# Side-chain changes in a minibinder against very short patch repair endonuclease

The target was the bacterial very short patch repair endonuclease, which nicks DNA at T:G mismatches.

Target sequence: MSDNLTPEQRSYCMSRIKGKDTSPEVRMRSALHRKGLRFRKHVKELPGKPDIVFSKARVVVFVDGDFWHGYRLPAWENKISDFWKEKISKNRERDAGNDRRLCEMGWTVIRLWQHEVRKDFENCIERVHAILKEKLDQ

Starting design: SRIYRLVLEIIDILEKIAKEEEDVAGDFKEMLESLVASDDMETWRAKIKLMIQVANIRIEEVKNEKAKRLLRQLRKVLRALLKTVEKVIERQRQ

Backbone model:
């Protein structure tokens, strides 16, 4: 007898968690697509597997979850166990390392917080569009 | 199973929280997704404890009283899930 989720139950839970709510990165991709911008998603060959990749402009966009990427970590790091604090801190270090690697490879990196995309969506779109225009005009 | 029912209950509460505090709900959805992706009950225990700690933080932070009540409900179900998972771990050690 298994007390864990069956594969079918796990799949259903995953579907329910994602639900009809559009994730911030999906909202970003949809809006960029409507503006006529062409991009690839989830390019596994690049450091950090960016959520959105503009190959011609050599621009990558990450949409970072607030908790796992440590938004305002110093303000709340002492309210969680040392194990999780260290894990989140390592994620932040990994992000920085991936940004450096991408920059060394000639990419421009844009990191957006999920809360920025949710609450300041138009500004996030304008930031990406302005950078793309800058890079393509070069 | 009781784990399955409790996870579904957590999802239901998160949908309600999303109507009040979308970013807060999003954080918990992300943590829950990470949790349910694992087959390892020790991983479940650790991640549930984390979710409870984050719930405590968010309960103190949010100004929306309906969101506070929903977060307290979430915390209650998370504690029930933790207890259930701990019982599973204990049986596996025998």
């Amino acid at each position: 007898m298994s007390d864990n989720l069956t594969p079918e139950q796990r799949s259903y839970c995953m579907s329910r968690i994602k639900g009809k709510d559009t994730s911030p990165e999906v909202r970003m991709r949809s809006a960029l697509h409507r503006k006529g911008l062409r991009f690839r998603k989830h390019v596994k060959e690049l450091p950090g597997k960016p959520d959105i990749v503009f190959s011609k402009a050599r621009v990558v966009v990450f949409v970072d979850g607030d908790f796992w990427h440590g938004y305002r970590l110093p303000a709340w790091e002492n309210k969680i166990s040392d194990f999780w604090k260290e894990k989140i801190s390592k994620n932040r270090e990994r992000d920085a390392g991936n940004d450096r690697r991408l920059c060394e490879m000639g990419w421009t990196v844009i990191r957006l917080w999920q809360h920025e995309v949710r609450k300041d969506f138009e500004n996030c779109i304008e930031r990406v569009h302005a950078i793309l225009k800058e890079k393509l005009d070069q | 199973s009781r784990i399955y029912r409790l996870v579904l209950e957590i999802i239901d509460i998160l949908e309600k929280i999303a109507k009040e505090e979308e970013d807060v709900a999003g954080d918990f959805k992300e943590m829950l997704e990470s949790l349910v992706a694992s087959d390892d009950m020790e991983t479940w225990r650790a991640k549930i404890k984390l979710m409870i700690q984050v719930a405590n933080i968010r309960i103190e932070e949010v100004k929306n009283e309906k969101a506070k009540r929903l977060l307290r409900q979430l915390r209650k179900v998370l504690r029930a899930l933790l207890k259930t998972v701990e019982k599973v771990i204990e049986r596996q050690r025998q």

The starting design, a 94-residue minibinder, had four helices. Helix 1 lay along the target's N-terminal helix, around Cys13, Arg16 and Ile17. Helix 2 ran from that region past the target's Phe67 and Trp68 to its Arg118 and Lys119. Helix 3 faced the target's Phe67, Trp68, Ile80 and Trp84, while helix 4 reached its Asp3.

All structures and binding outcomes here were computed, and none was measured in the laboratory. Each candidate carried one change to the binder and was compared with the current lead, initially the starting design.

1. The first candidate had isoleucine in place of Val36, a helix 2 residue that rested against the target's Leu5 and Met14 and made a backbone hydrogen bond to its Arg10. Predicted affinity was essentially unchanged, and valine stayed. Isoleucine kept these contacts and also reached the target's Cys13, suggesting room for an extra carbon but little reward for it.

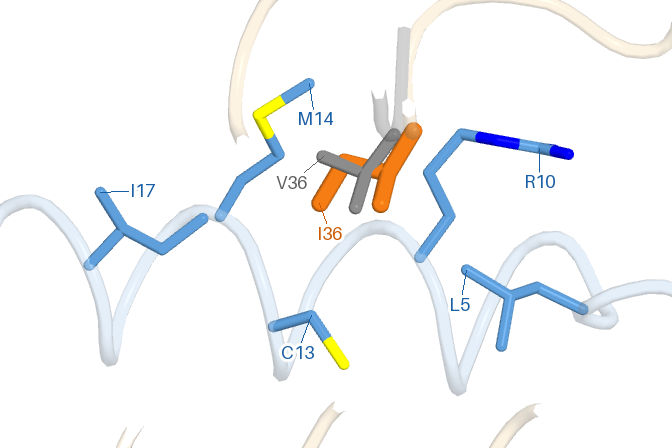
Isoleucine in place of Val36, with the old side chain gray, the new one orange, and the target's Leu5, Arg10, Cys13, Met14 and Ile17 blue. These views use one predicted model apiece and draw its polar contacts as dashes; the text goes by what most predictions agree on, which may be fewer bonds.

2. Glutamate was tried in place of Gln53, which lay in helix 3 against the target's Ile80 and hydrogen-bonded to the backbone of its Ser81. The candidate matched the current lead in predicted affinity and was set aside. Glutamate preserved both interactions and fitted against Ser81 as well. Either side chain can accept a hydrogen bond, which may explain the tolerance.

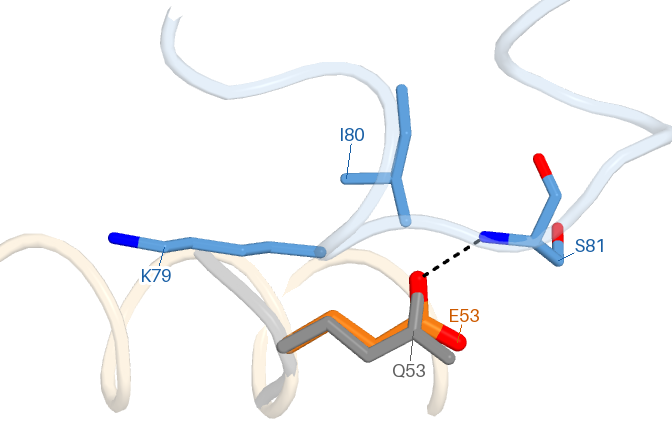
Glutamate in place of Gln53, beside the target's Lys79, Ile80 and Ser81.

3. Next came lysine in place of Ala46, whose backbone in helix 3 hydrogen-bonded to the target's Trp84. Predicted affinity hardly moved, so alanine remained. The lysine only grazed Trp84, and its long, charged side chain apparently found no useful partner.

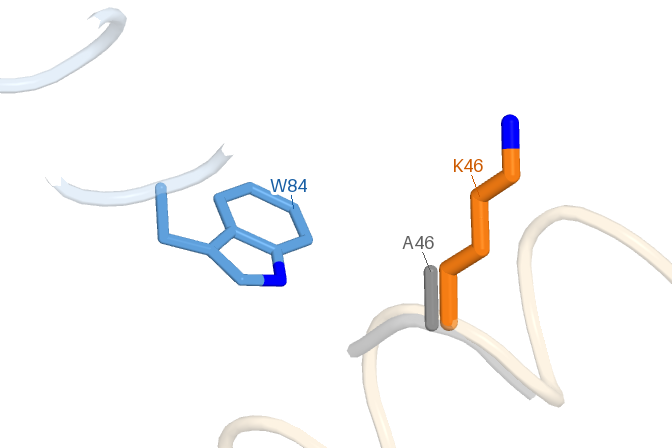
Lysine in place of Ala46, near the target's Trp84.

4. This candidate carried phenylalanine in place of Leu50, a helix 3 residue nestled among the target's Phe67, Trp68, Ile80 and Trp84. There was no clear shift in predicted affinity, and leucine was retained. The ring kept Phe67 and Trp84 but exchanged Trp68 and Ile80 for the target's Ile88. One set of hydrophobic contacts seems to have replaced another of similar worth.

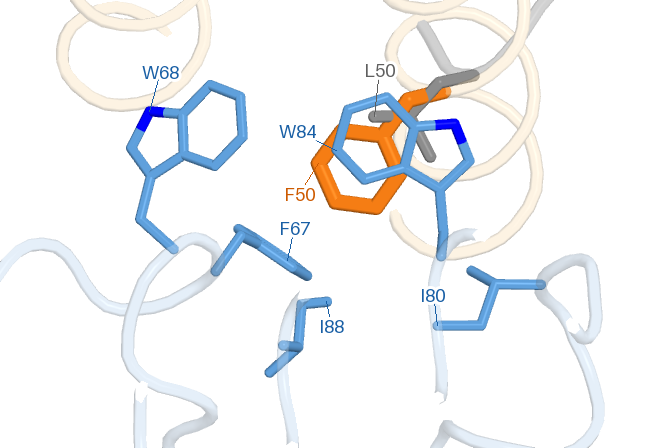
Phenylalanine in place of Leu50, among the target's Phe67, Trp68, Ile80, Trp84 and Ile88.

5. Glutamate in place of Asp12 lengthened a helix 1 side chain that formed a salt bridge with the target's Arg16. Predicted affinity stayed level, and the change was dropped. Glutamate made only marginal contact with Arg16. The binder's Glu15 also paired with that arginine in the current lead, perhaps making the bridge from position 12 dispensable.

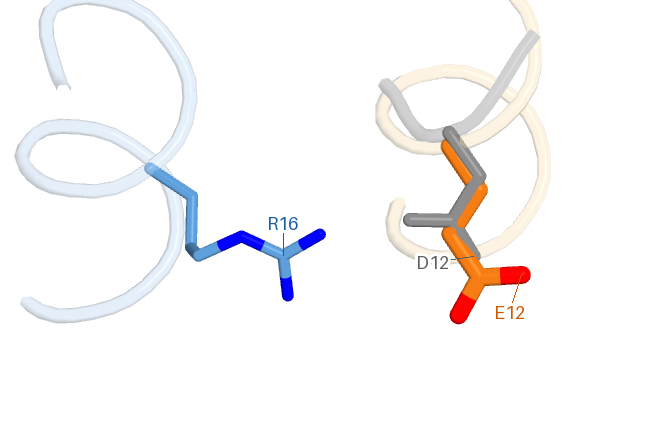
Glutamate in place of Asp12, with the target's Arg16.

6. In helix 3, valine was put in place of Met41, which touched the target's Asn4. The current lead stood, as predicted affinity was much the same. Valine met the target's Met1 instead, and nearby contacts were reshuffled: the binder's Ser1 gained a hydrogen bond to the target's Asn4 backbone, while its Val88 left the target's Asp3. This end of the target appeared to accept several arrangements.

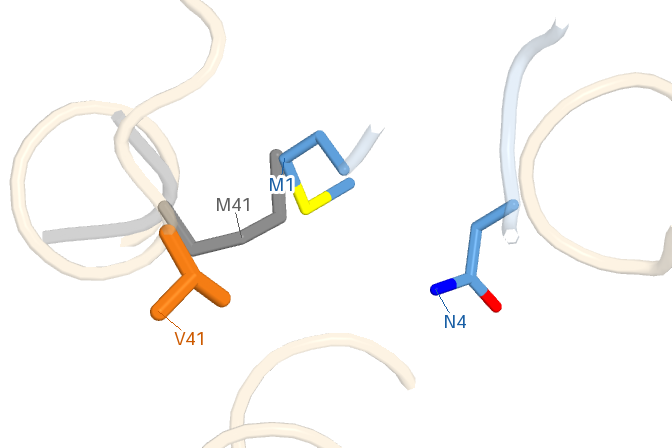
Valine in place of Met41, near the target's Met1 and Asn4.

7. Histidine was tested in place of Tyr4, whose ring in helix 1 lay against the target's Leu5, Gln9, Tyr12 and Cys13. The two designs were comparable in predicted affinity, and tyrosine was kept. The smaller ring reached only Leu5 and Gln9, so the other two contacts probably contributed little.

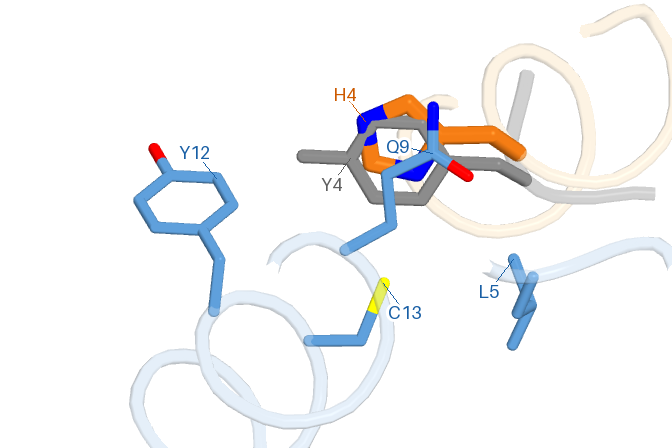
Histidine in place of Tyr4, with the target's Leu5, Gln9, Tyr12 and Cys13.

8. Another candidate had phenylalanine in place of Glu33, a helix 2 residue that leaned on the target's Met14 and Ile17 and formed a salt bridge with its Lys18. Predicted affinity was neither clearly higher nor lower, and the change went no further. Phenylalanine touched all three residues, although the binder's Val36 lost contact with Met14. Nonpolar packing may have compensated for the missing charge pair.

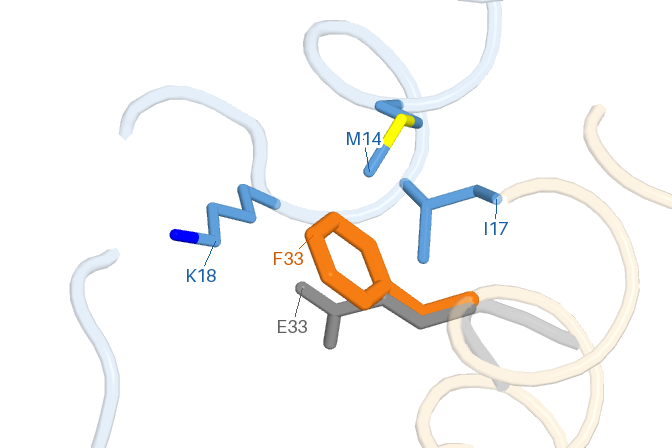
Phenylalanine in place of Glu33, beside the target's Met14, Ile17 and Lys18.

9. Serine was introduced in place of Asp39, in the loop between helices 2 and 3. The aspartate made a backbone hydrogen bond to the target's Asn4 and a salt bridge with its Arg10. Little happened to predicted affinity, and aspartate stayed. Serine merely brushed Arg10, implying that neither interaction was essential in this design.

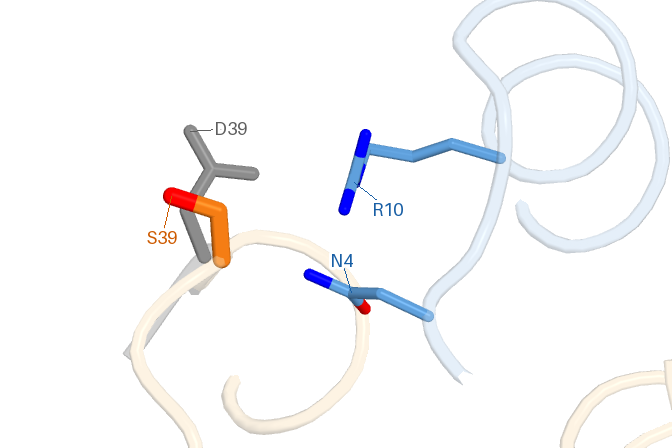
Serine in place of Asp39, near the target's Asn4 and Arg10.

10. Isoleucine in place of Met31 altered a helix 2 residue that sat against the target's Phe67 and Trp68. Predicted affinity was far higher, and this candidate became the current lead. Isoleucine touched the same two rings, but its neighbours gained contacts: the binder's Asp27 formed a salt bridge with the target's Arg72, and its Glu30 reached the target's Gly65. The binder's Gln53 let go of the target's Ile80. The shorter, stiffer side chain may have seated helix 2 more favorably against the aromatic patch.

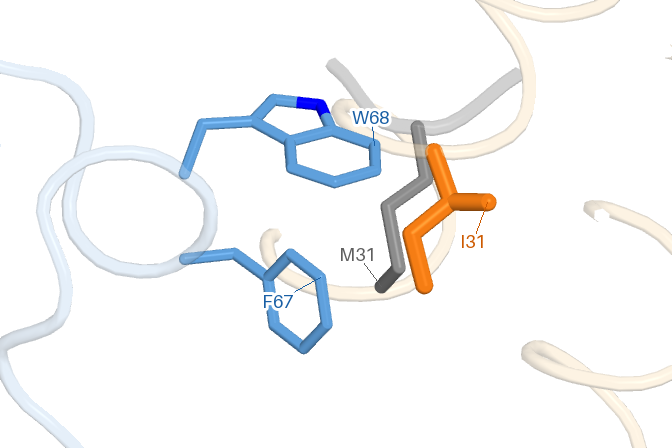
Isoleucine in place of Met31, against the target's Phe67 and Trp68.

11. With Ile31 present, isoleucine was tried in place of Asp39, the loop residue that engaged the target's Asn4 and Arg10. This time predicted affinity was far lower, and the candidate was discarded. Isoleucine touched only the target's Asp3, and the distant bridge between the binder's Asp27 and the target's Arg72 disappeared. Since serine had been tolerated, albeit in the earlier design, loss of charge was an unlikely sole cause. A branched hydrophobic residue may have distorted the loop and shifted helix 2.

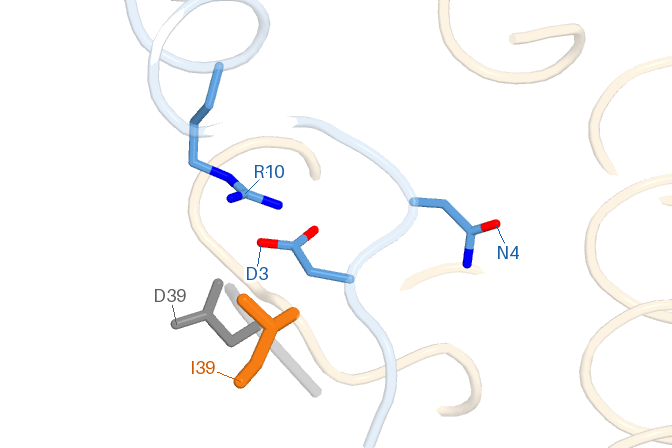
Isoleucine in place of Asp39, with the target's Asp3, Asn4 and Arg10.

12. Glutamine in place of Arg91 neutralized a helix 4 residue that formed a salt bridge with the target's Asp3. Predicted affinity held steady, and the current lead was unchanged. Glutamine had no persistent contact with the target, suggesting that this peripheral charge pair was worth little.

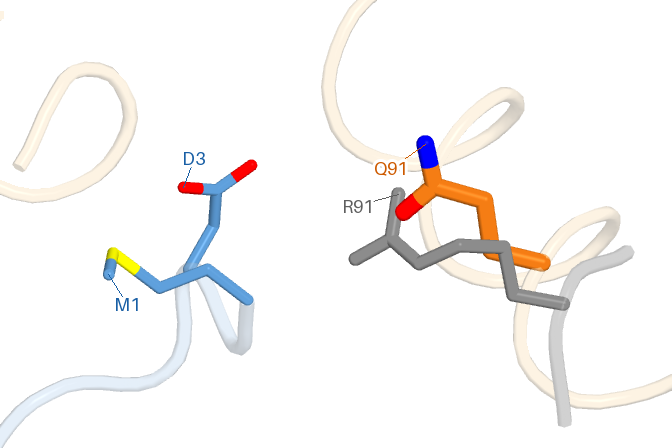
Glutamine in place of Arg91, near the target's Met1 and Asp3.

13. Tyrosine was then put in place of Asp27, which in helix 2 touched the target's Phe67 and paired with its Arg72. Predicted affinity came out lower, so aspartate was retained. Tyrosine contacted the target's Asp66, Phe67 and Trp76 and hydrogen-bonded to the backbone of its Tyr71. However, the salt bridge was gone, and the binder's Val54, Arg58 and Glu61 all lost their hold on Trp76. The ring probably cost more by separating helix 3 from that tryptophan and removing the charge than its own contacts repaid.

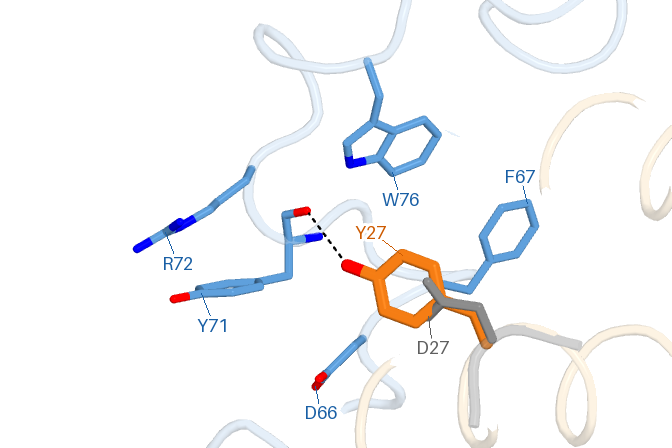
Tyrosine in place of Asp27, among the target's Asp66, Phe67, Tyr71, Arg72 and Trp76.

14. Also in helix 2, serine was tested in place of Glu30. In the current lead, this glutamate fitted against the target's Gly65, Phe67 and Trp68 and hydrogen-bonded to the backbone of its Asp66, Phe67 and Trp68. The result was a much lower predicted affinity, and glutamate stayed. Serine managed only a hydrogen bond to Trp68, while the binder's Asp27 parted from the target's Arg72 and its Val54 from the target's Trp76. A carboxylate can accept hydrogen bonds from several backbone amides at once, and serine was presumably too short to provide such an anchor.

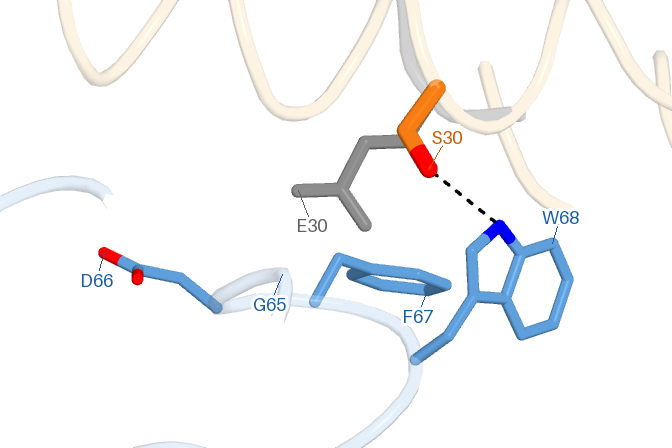
Serine in place of Glu30, beside the target's Gly65, Asp66, Phe67 and Trp68.

15. Leucine in place of Lys47 changed a helix 3 residue that rested on the target's Trp84. The candidate had higher predicted affinity and took over as the current lead. Leucine touched both Trp84 and the target's Trp68. In addition, the binder's Ser34 gained a hydrogen bond to Trp68, and its Val36 reached the target's Cys13. A compact hydrophobic side chain likely suited the space between two tryptophans better than a flexible, charged one.

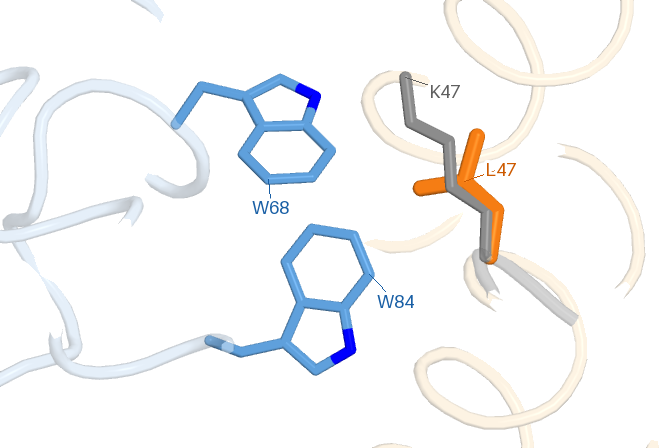
Leucine in place of Lys47, with the target's Trp68 and Trp84.

16. On the design carrying Ile31 and Leu47, isoleucine was tried in place of Leu50, which now contacted the target's Phe67, Trp68 and Trp84. Predicted affinity was lower, and the change was not adopted. Isoleucine exchanged Trp68 for the target's Phe83. The binder's Leu47 also lost Trp84, and its Gln53 lost the hydrogen bond to the target's Ser81. Phenylalanine had earlier given up Trp68 without penalty, so the likelier cause was branching close to the backbone, which may have disturbed neighbouring contacts.

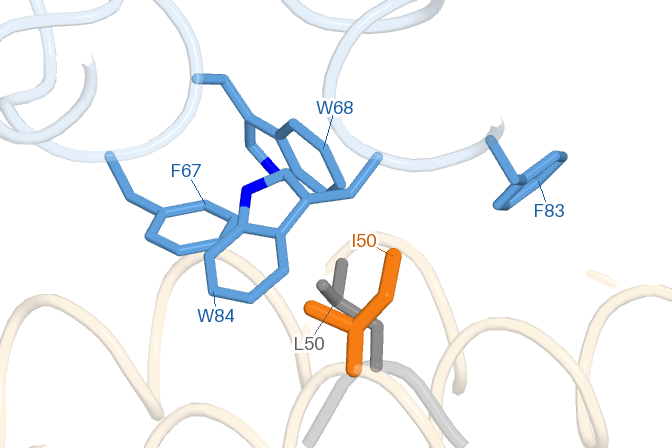
Isoleucine in place of Leu50, among the target's Phe67, Trp68, Phe83 and Trp84.

The best design was candidate 15, with isoleucine in place of Met31 and leucine in place of Lys47. Its predicted affinity was far higher than that of the starting design, and its interface was modelled with confidence.

Final design: SRIYRLVLEIIDILEKIAKEEEDVAGDFKEILESLVASDDMETWRALIKLMIQVANIRIEEVKNEKAKRLLRQLRKVLRALLKTVEKVIERQRQ

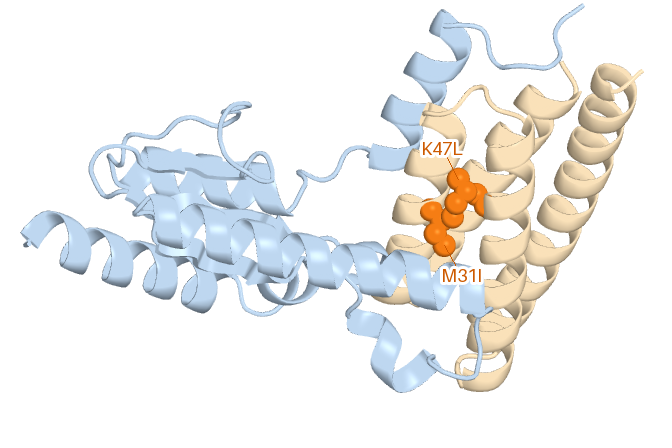
The whole final complex, with the target pale blue, the binder pale orange, and the side chains that differ from the start as orange spheres.

The predictions favored a binder built around the target's aromatic patch of Phe67, Trp68 and Trp84. On the binder, this meant compact hydrophobic side chains: isoleucine at 31 and leucine at 47 and 50, with phenylalanine also tolerated at 50 in the starting design. They also favored glutamate at 30, long enough to reach the target's backbone at residues 66 to 68, and aspartate at 27, facing the target's Arg72 and leaving its Trp76 available to helix 3.

Binder positions 4, 12, 33, 36, 41, 46, 53 and 91 accepted the changes tried with little predicted effect, and loop position 39 took either of two small polar residues. The choices to avoid, on these predictions, were a short side chain at 30, a bulky ring at 27, and isoleucine at 39 or 50.